# Nanobody substitutions at a helical site on an Hpt domain protein

The site on this Hpt domain protein from Pseudoalteromonas poses a mixed chemical problem. Its helices present aliphatic side chains, small polar groups and charges of both signs, so a binder must cover nonpolar surface while compensating the polar groups it shields from water.

Target sequence: MFNQTTVKQLEADVGKDVLGQLFAVFKSEATKLTEQIMAVTTLDNDAVRFSHSLKSCARSYGADQLGALAETLEAHAKNNDTAFFAERALLPEIHSATMAAIPIS

Starting nanobody sequence: QVQLQESGGGLVQAGGSLRLSCAASGRTSSIKAMGWFRQAPGKEREFVAAVDWRSGDTYYADSVKGRFTISRDNAKNTVFLQMNSLKPEDTAVYYCAGLAVAYYYDKAELYQYWGKGTQVTVSS

Predicted starting complex, target first:
Amino acid sequence: MFNQTTVKQLEADVGKDVLGQLFAVFKSEATKLTEQIMAVTTLDNDAVRFSHSLKSCARSYGADQLGALAETLEAHAKNNDTAFFAERALLPEIHSATMAAIPIS
Amino acid sequence: QVQLQESGGGLVQAGGSLRLSCAASGRTSSIKAMGWFRQAPGKEREFVAAVDWRSGDTYYADSVKGRFTISRDNAKNTVFLQMNSLKPEDTAVYYCAGLAVAYYYDKAELYQYWGKGTQVTVSS
Repeated sequence: MFNQTTVKQLEADVGKDVLGQLFAVFKSEATKLTEQIMAVTTLDNDAVRFSHSLKSCARSYGADQLGALAETLEAHAKNNDTAFFAERALLPEIHSATMAAIPIS
Repeated sequence: QVQLQESGGGLVQAGGSLRLSCAASGRTSSIKAMGWFRQAPGKEREFVAAVDWRSGDTYYADSVKGRFTISRDNAKNTVFLQMNSLKPEDTAVYYCAGLAVAYYYDKAELYQYWGKGTQVTVSS
């Protein structure tokens, strides 16, 4: 669920205490962005922004499956492709699995 | 860990200039971006400017764009905020902050390292 190279590099950069703070921030941000994406009713700039934000956040912490879904949603939103609404149905499950797998340091 | 120390604050007349400095020490390799936030009495802490440490890209709040310039000296782990055309509304405590995971620059809750702040007072 998490890219271990990314997690190890974060820990080496910031230490265990700050790493815990980082993952608490990640959890809060990823959850907020998931809720925002699930609330989208039109494929406007917000749909693109929320999806891009989730992609960037997820990949920065090594949550590559969540990042890959967010990248797909960003592409659909940019192209005004209603497949966005079908594909986002995967988001609650992938988000929940990602939150459960957050590394404990 | 990381320590951030601001300097350069003070009292200045409207229309004047100040240059703030922030020196980083300790585990500075963890810093991916540095920024400035400010807080006036009774107000929430507000984004001012940030610089990405690798790319050198800069970001500014609309209220300061064109008047303030953020820059860095990577050799000294130091960031600067040149503040020109100062207004009384720029009066605040200015905080230097360090970002360990850089994907957004203007959200205070994402920053891990904070200085103690330096007072800037702009008189009319």

All structures and outcomes here are computed predictions, and real binding may differ. Residues are numbered sequentially along each chain, without an antibody numbering scheme.

In the starting model, the nanobody's CDR1 loop lies against target D13 and V14, while CDR3 extends across target V18, L22, E29 and the helical stretch from S53 to Y61. Each round makes a substitution in the running best, which is initially the starting design.

## Round 1: Y104L

Built from the running best, the Y104L variant is predicted to be by far the weaker binder. Binder Y104, in CDR3, rests against target S53 and forms a hydrogen bond with it. Leucine has neither the ring nor the hydroxyl, and the variant cannot be placed reliably on the target. Loss of the S53 interaction is a plausible cause, and tyrosine stays.

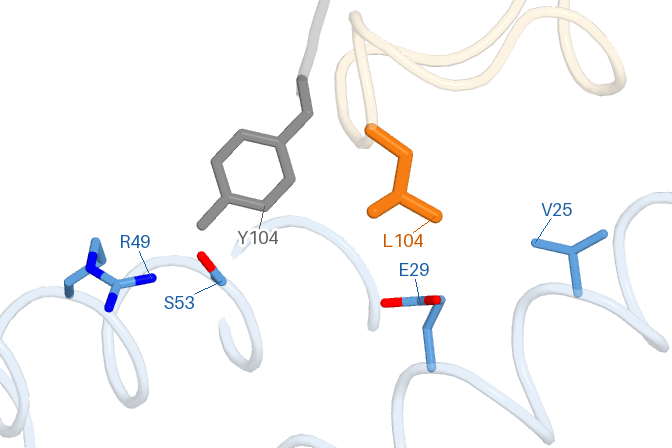
Y104L near target V25, E29, R49 and S53, with the old side chain in gray, the new one in orange and target residues in blue. Dashes in these pictures mark polar contacts in a single prediction; the discussion ignores those that don't recur across predictions.

## Round 2: K107I

For K107I, predicted binding is greatly weakened relative to the running best. Binder K107, in CDR3, forms a salt bridge with target E29, although it also lies near the positive charge of target K32. Isoleucine removes both attraction and repulsion, and no dependable binding mode emerges. The salt bridge appears to be worth more than the repulsion costs, and lysine is retained.

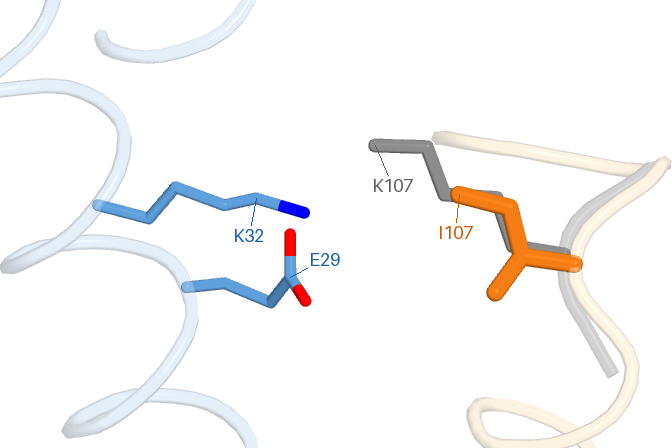
K107I with target E29 and K32.

## Round 3: Y104W

Following Y104W, modelled affinity decreases sharply against the running best. Tryptophan keeps this CDR3 position aromatic, but it is larger than tyrosine and has different hydrogen-bonding geometry. The complex becomes too uncertain to assign new contacts. An aromatic ring alone seems insufficient to reproduce the interaction with target S53, and the substitution is dropped.

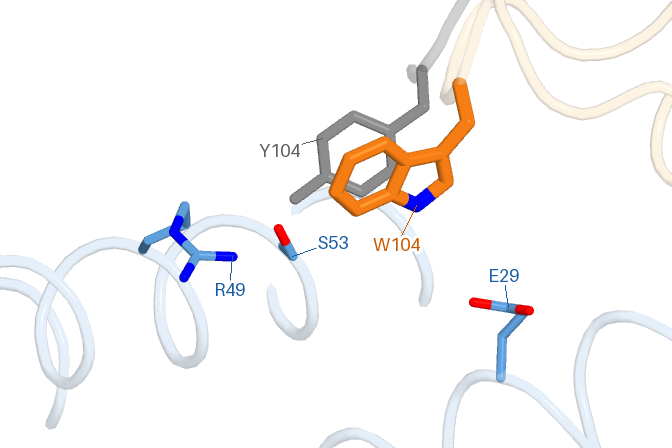
Y104W beside target E29, R49 and S53.

## Round 4: Y103R

The predicted effect of Y103R is to weaken binding severely. Binder Y103, in CDR3, lies against target S56 and C57, small residues over which a flat ring can approach the helix. With arginine, the binder has no well-defined placement. A flexible, charged side chain may be a poor cover for this uncharged patch, and the starting design remains the running best.

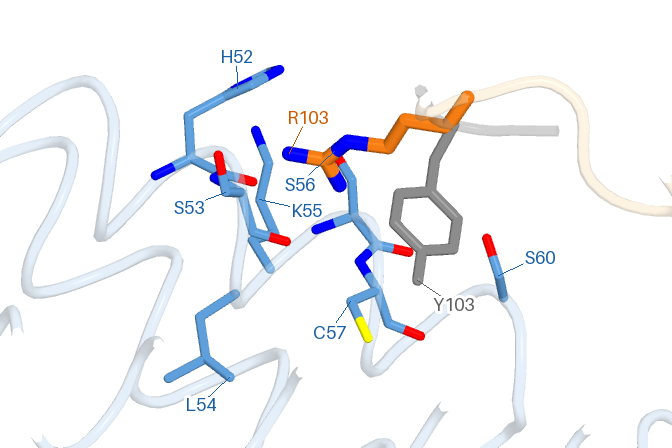
Y103R laid onto the earlier design's pose, with target residues including S53, S56, C57 and S60.

## Round 5: Q112L

The Q112L variant is expected to bind much less strongly. Binder Q112, in CDR3, contacts target V18 and L22, so leucine looks chemically compatible, yet the variant yields no trustworthy complex. The original contacts do not explain this result, although leucine's branched shape or the missing amide could disturb the loop. Glutamine is kept.

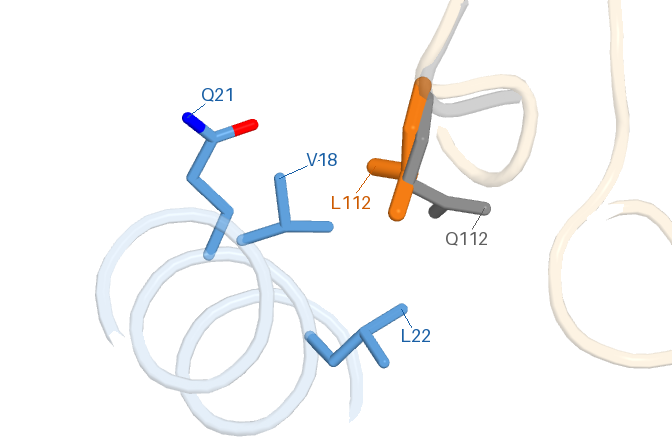
Q112L superimposed on the earlier design's pose, near target V18, Q21 and L22.

## Round 6: V101G

Introducing V101G brings a steep decline in computed binding. Binder V101, in CDR3, sits against target L22 and Y61, linking nonpolar side chains that are far apart in sequence. The glycine variant's position on the target is unresolved. Glycine probably both empties this space and loosens the loop, and valine stays.

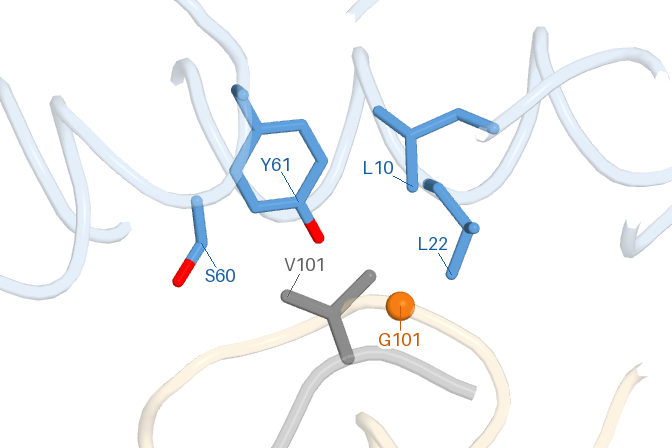
V101G among target L10, L22, S60 and Y61.

## Round 7: S30A

Compared with the running best, the S30A variant is predicted to be the stronger binder. Binder S30, in CDR1, touches target D13 and V14, whereas alanine touches V14 alone. Serine makes no hydrogen bond to the target here, so removing its hydroxyl may spare the cost of holding a polar group against valine. S30A is carried forward.

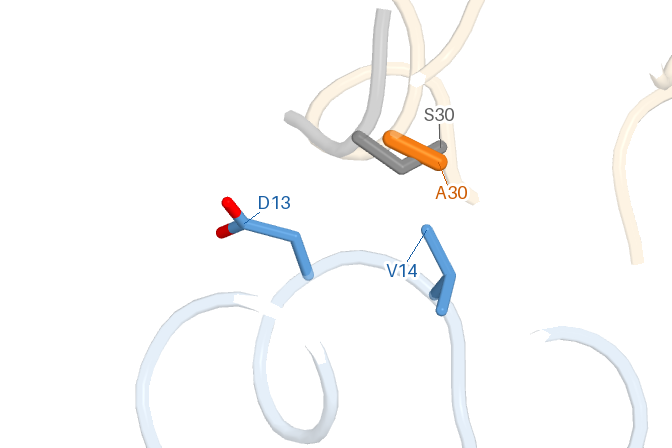
S30A next to target D13 and V14.

## Round 8: K32H

With binder K32H, predicted binding is weakened relative to the running best. The lysine, in CDR1, forms a salt bridge with target D13, while histidine makes no persistent contact with the target. Being shorter and mostly uncharged at neutral pH, histidine probably lacks both the reach and the charge for this pairing. Lysine is retained.

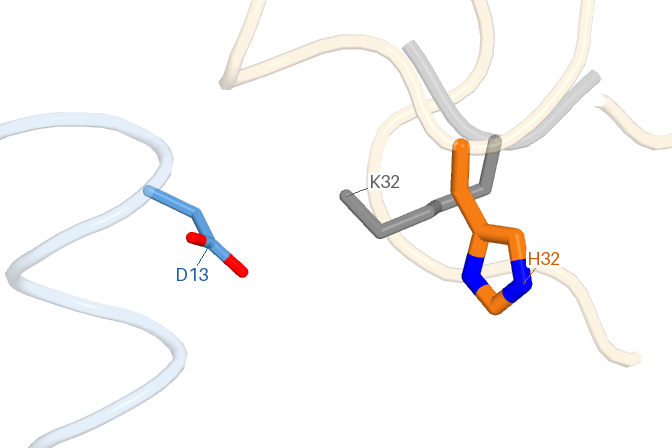
Binder K32H with target D13.

## Round 9: K32E

Modelled affinity decreases greatly after binder K32E. The substitution replaces the salt-bridge partner of target D13 with another acid, and the binder no longer settles into a credible pose. Histidine only gives up the attraction, whereas glutamate likely adds repulsion, which would account for the larger loss. The S30A design remains the running best.

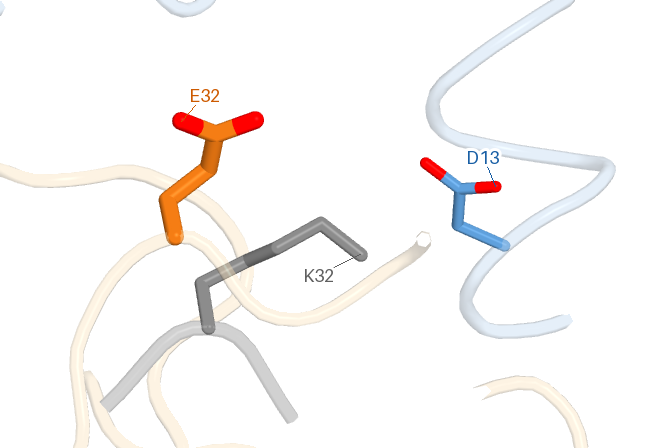
Binder K32E with target D13.

## Round 10: Y103S

The expected effect of Y103S is to weaken binding drastically. Serine retains a hydroxyl at this CDR3 position but removes the ring that covers target S56 and C57, and the resulting complex is poorly defined. Together with Y103R, this suggests that the patch needs a broad, uncharged surface against it. The substitution is discarded.

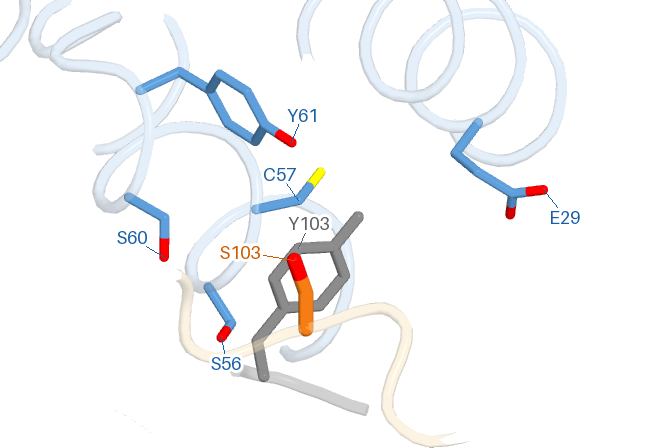
Y103S near target E29, S56, C57, S60 and Y61.

## Round 11: Y104F

The Y104F variant is predicted to bind far less strongly. Phenylalanine differs from the CDR3 tyrosine only by its missing hydroxyl, yet the variant has no reliable placement. This points to the hydrogen bond with target S53 as important in the current design, consistent with the leucine and tryptophan results. The running best is unchanged.

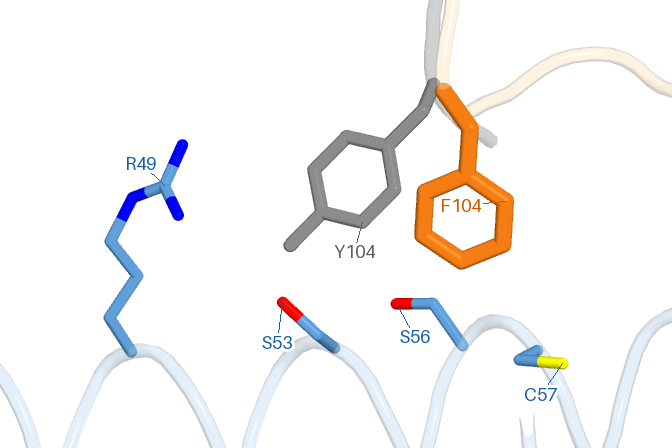
Y104F laid onto the earlier design's pose, with target R49, S53, S56 and C57.

## Round 12: Y103W

Introducing Y103W gives an improvement in computed binding. Tryptophan preserves this CDR3 position's contacts with target S56 and C57 and extends to target E29, L33, S53 and S60. At the same time, neighbouring binder Y104 loses both its hydrogen bond and its packing with S53. The larger ring system appears to take over this part of the site, with enough added coverage to outweigh that loss. Y103W joins S30A in the running best.

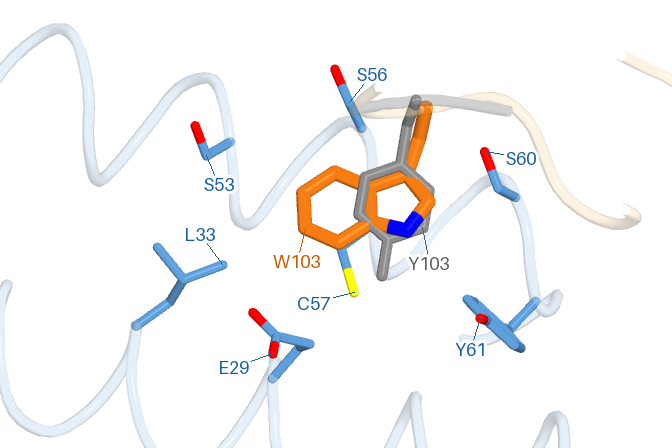
Y103W among target E29, L33, S53, S56, C57, S60 and Y61.

## Round 13: L110S

Made from the running best, the L110S variant is modelled as much the weaker binder. Binder L110, in CDR3, leans on target E29, the glutamate that pairs with binder K107. With serine, the binding mode becomes uncertain. Leucine may cover the nonpolar stem of E29 and shelter the salt bridge, which a small polar residue would do poorly. Leucine stays.

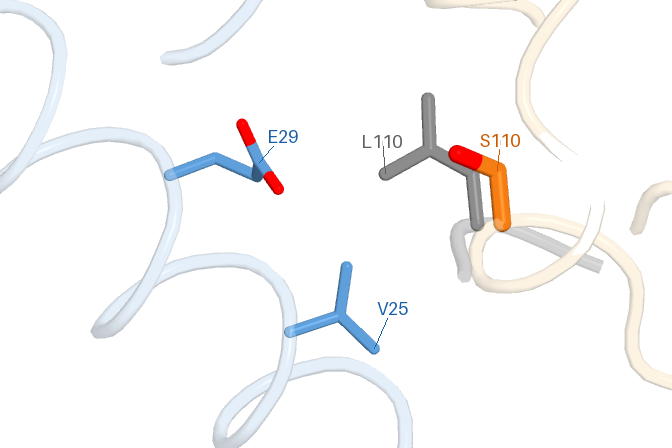
L110S beside target V25 and E29.

## Round 14: Y104A

For Y104A, predicted binding is improved relative to the running best. With binder W103 present, neither tyrosine nor alanine at this CDR3 position makes lasting contact with the target, so contacts do not explain the gain. Removing an idle ring may give W103 or the loop room to settle.

The earlier substitutions at binder position 104 remove a tyrosine that is still engaged with target S53, which probably explains their different outcomes. Alanine is untested in that earlier setting. Y104A is carried forward with S30A and Y103W.

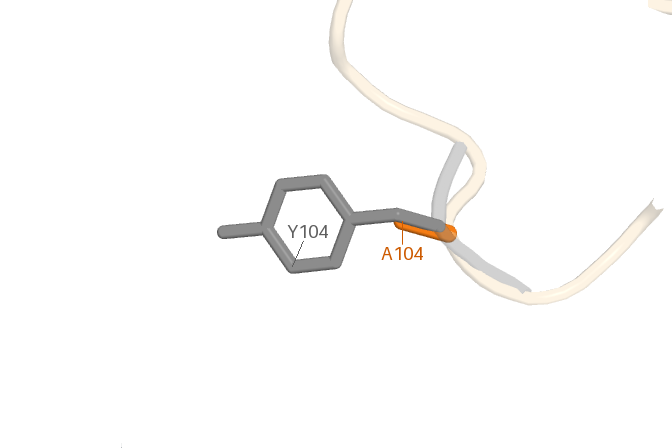
Y104A, with no target residue close enough to be drawn.

## Round 15: E109N

Following E109N, modelled affinity is roughly maintained. Binder E109, in CDR3, lies near the like charge of target E29, and asparagine replaces that apparent clash with a hydrogen bond to E29. The better-looking contact brings no clear gain, perhaps because water screens the original repulsion and competes for the new bond. The running best keeps glutamate.

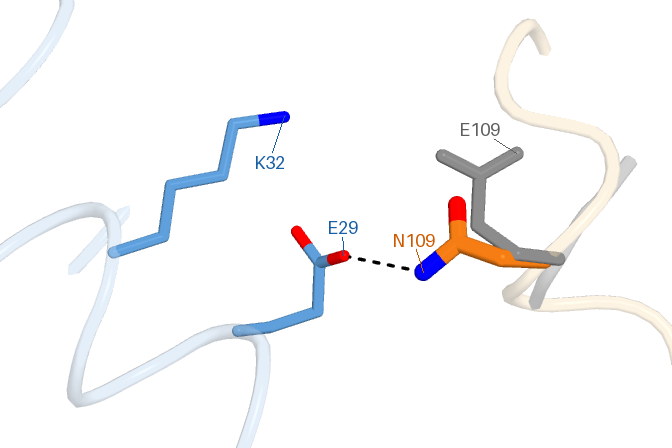
E109N with target E29 and K32.

## Round 16: L110I

L110I is predicted to leave binding about as it is. Isoleucine keeps this CDR3 position against target E29 and also reaches target V25. Elsewhere, binder A100 loses contact with target L22, and binder W103 with target S60. These changes may offset one another, and the contrast with serine suggests that nonpolar bulk matters more here than exact branching. Leucine is retained.

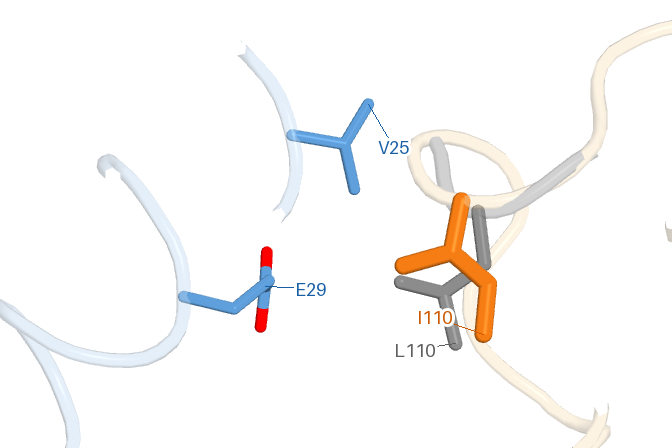
L110I beside target V25 and E29.

## Round 17: A30D

The A30D variant is expected to bind much less strongly. Both alanine and aspartate at this CDR1 position touch target V14, so no lost contact accounts for the result. Aspartate probably pays for placing a charge against nonpolar surface and near acidic target D13. That reading fits the predicted order of alanine, then serine, then aspartate. Alanine stays.

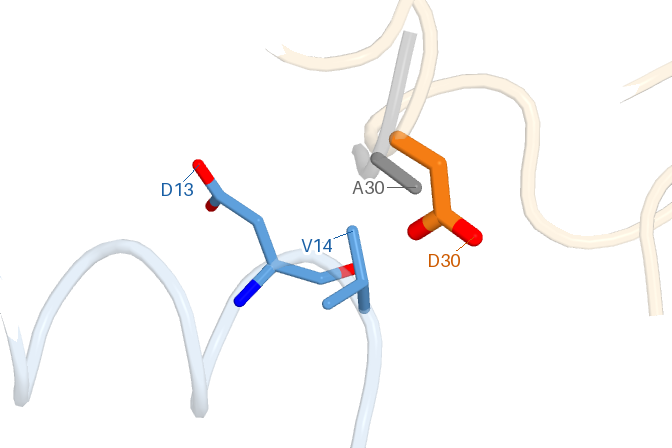
A30D next to target D13 and V14.

## Final design: S30A, Y103W and Y104A

The best design overall is the one from round 14. It is predicted to bind far more strongly than the starting nanobody, and its interface is modelled with confidence.

Final sequence: QVQLQESGGGLVQAGGSLRLSCAASGRTSAIKAMGWFRQAPGKEREFVAAVDWRSGDTYYADSVKGRFTISRDNAKNTVFLQMNSLKPEDTAVYYCAGLAVAWAYDKAELYQYWGKGTQVTVSS

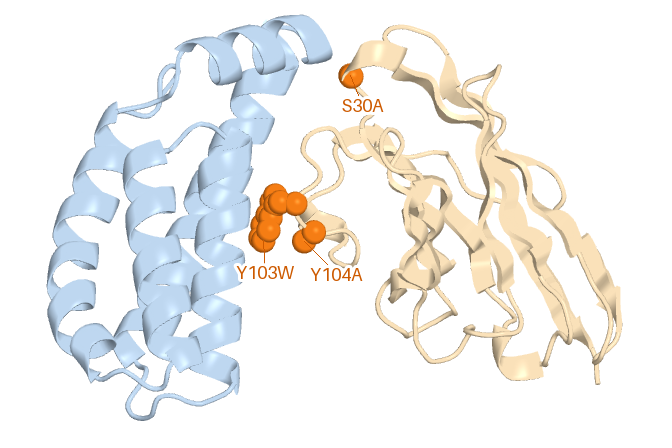
The whole final complex, with the target in pale blue, the binder in pale orange and the side chains changed by S30A, Y103W and Y104A as orange spheres.

## What the predictions favor at this site

In CDR1, the predictions favor a small nonpolar residue at binder position 30, against target V14, and a lysine at binder position 32 to pair with target D13. Acidic residues are strongly disfavored at both. Binder R27 also contacts V14 and hydrogen-bonds to the backbone of target A12 and D13 in the final model, although its contribution is untested.

In CDR3, they favor a large aromatic at binder position 103, with tryptophan spanning target E29, S53, S56, C57 and S60. Binder V101 supplies nonpolar bulk against target L22, S60 and Y61. Target E29 is best served by a positive charge at binder position 107 together with leucine or isoleucine at 110, while 109 accepts glutamate or asparagine. Binder position 112, beside target V18, Q21 and L22, prefers glutamine to leucine.

The preference at binder position 104 appears to depend on its neighbour: tyrosine is the best residue tried alongside Y103, but alanine surpasses it alongside W103. Overall, the predictions favor keeping both salt bridges and avoiding small side chains at binder positions 101, 103 and 110, arginine at 103, and negative charge near target D13.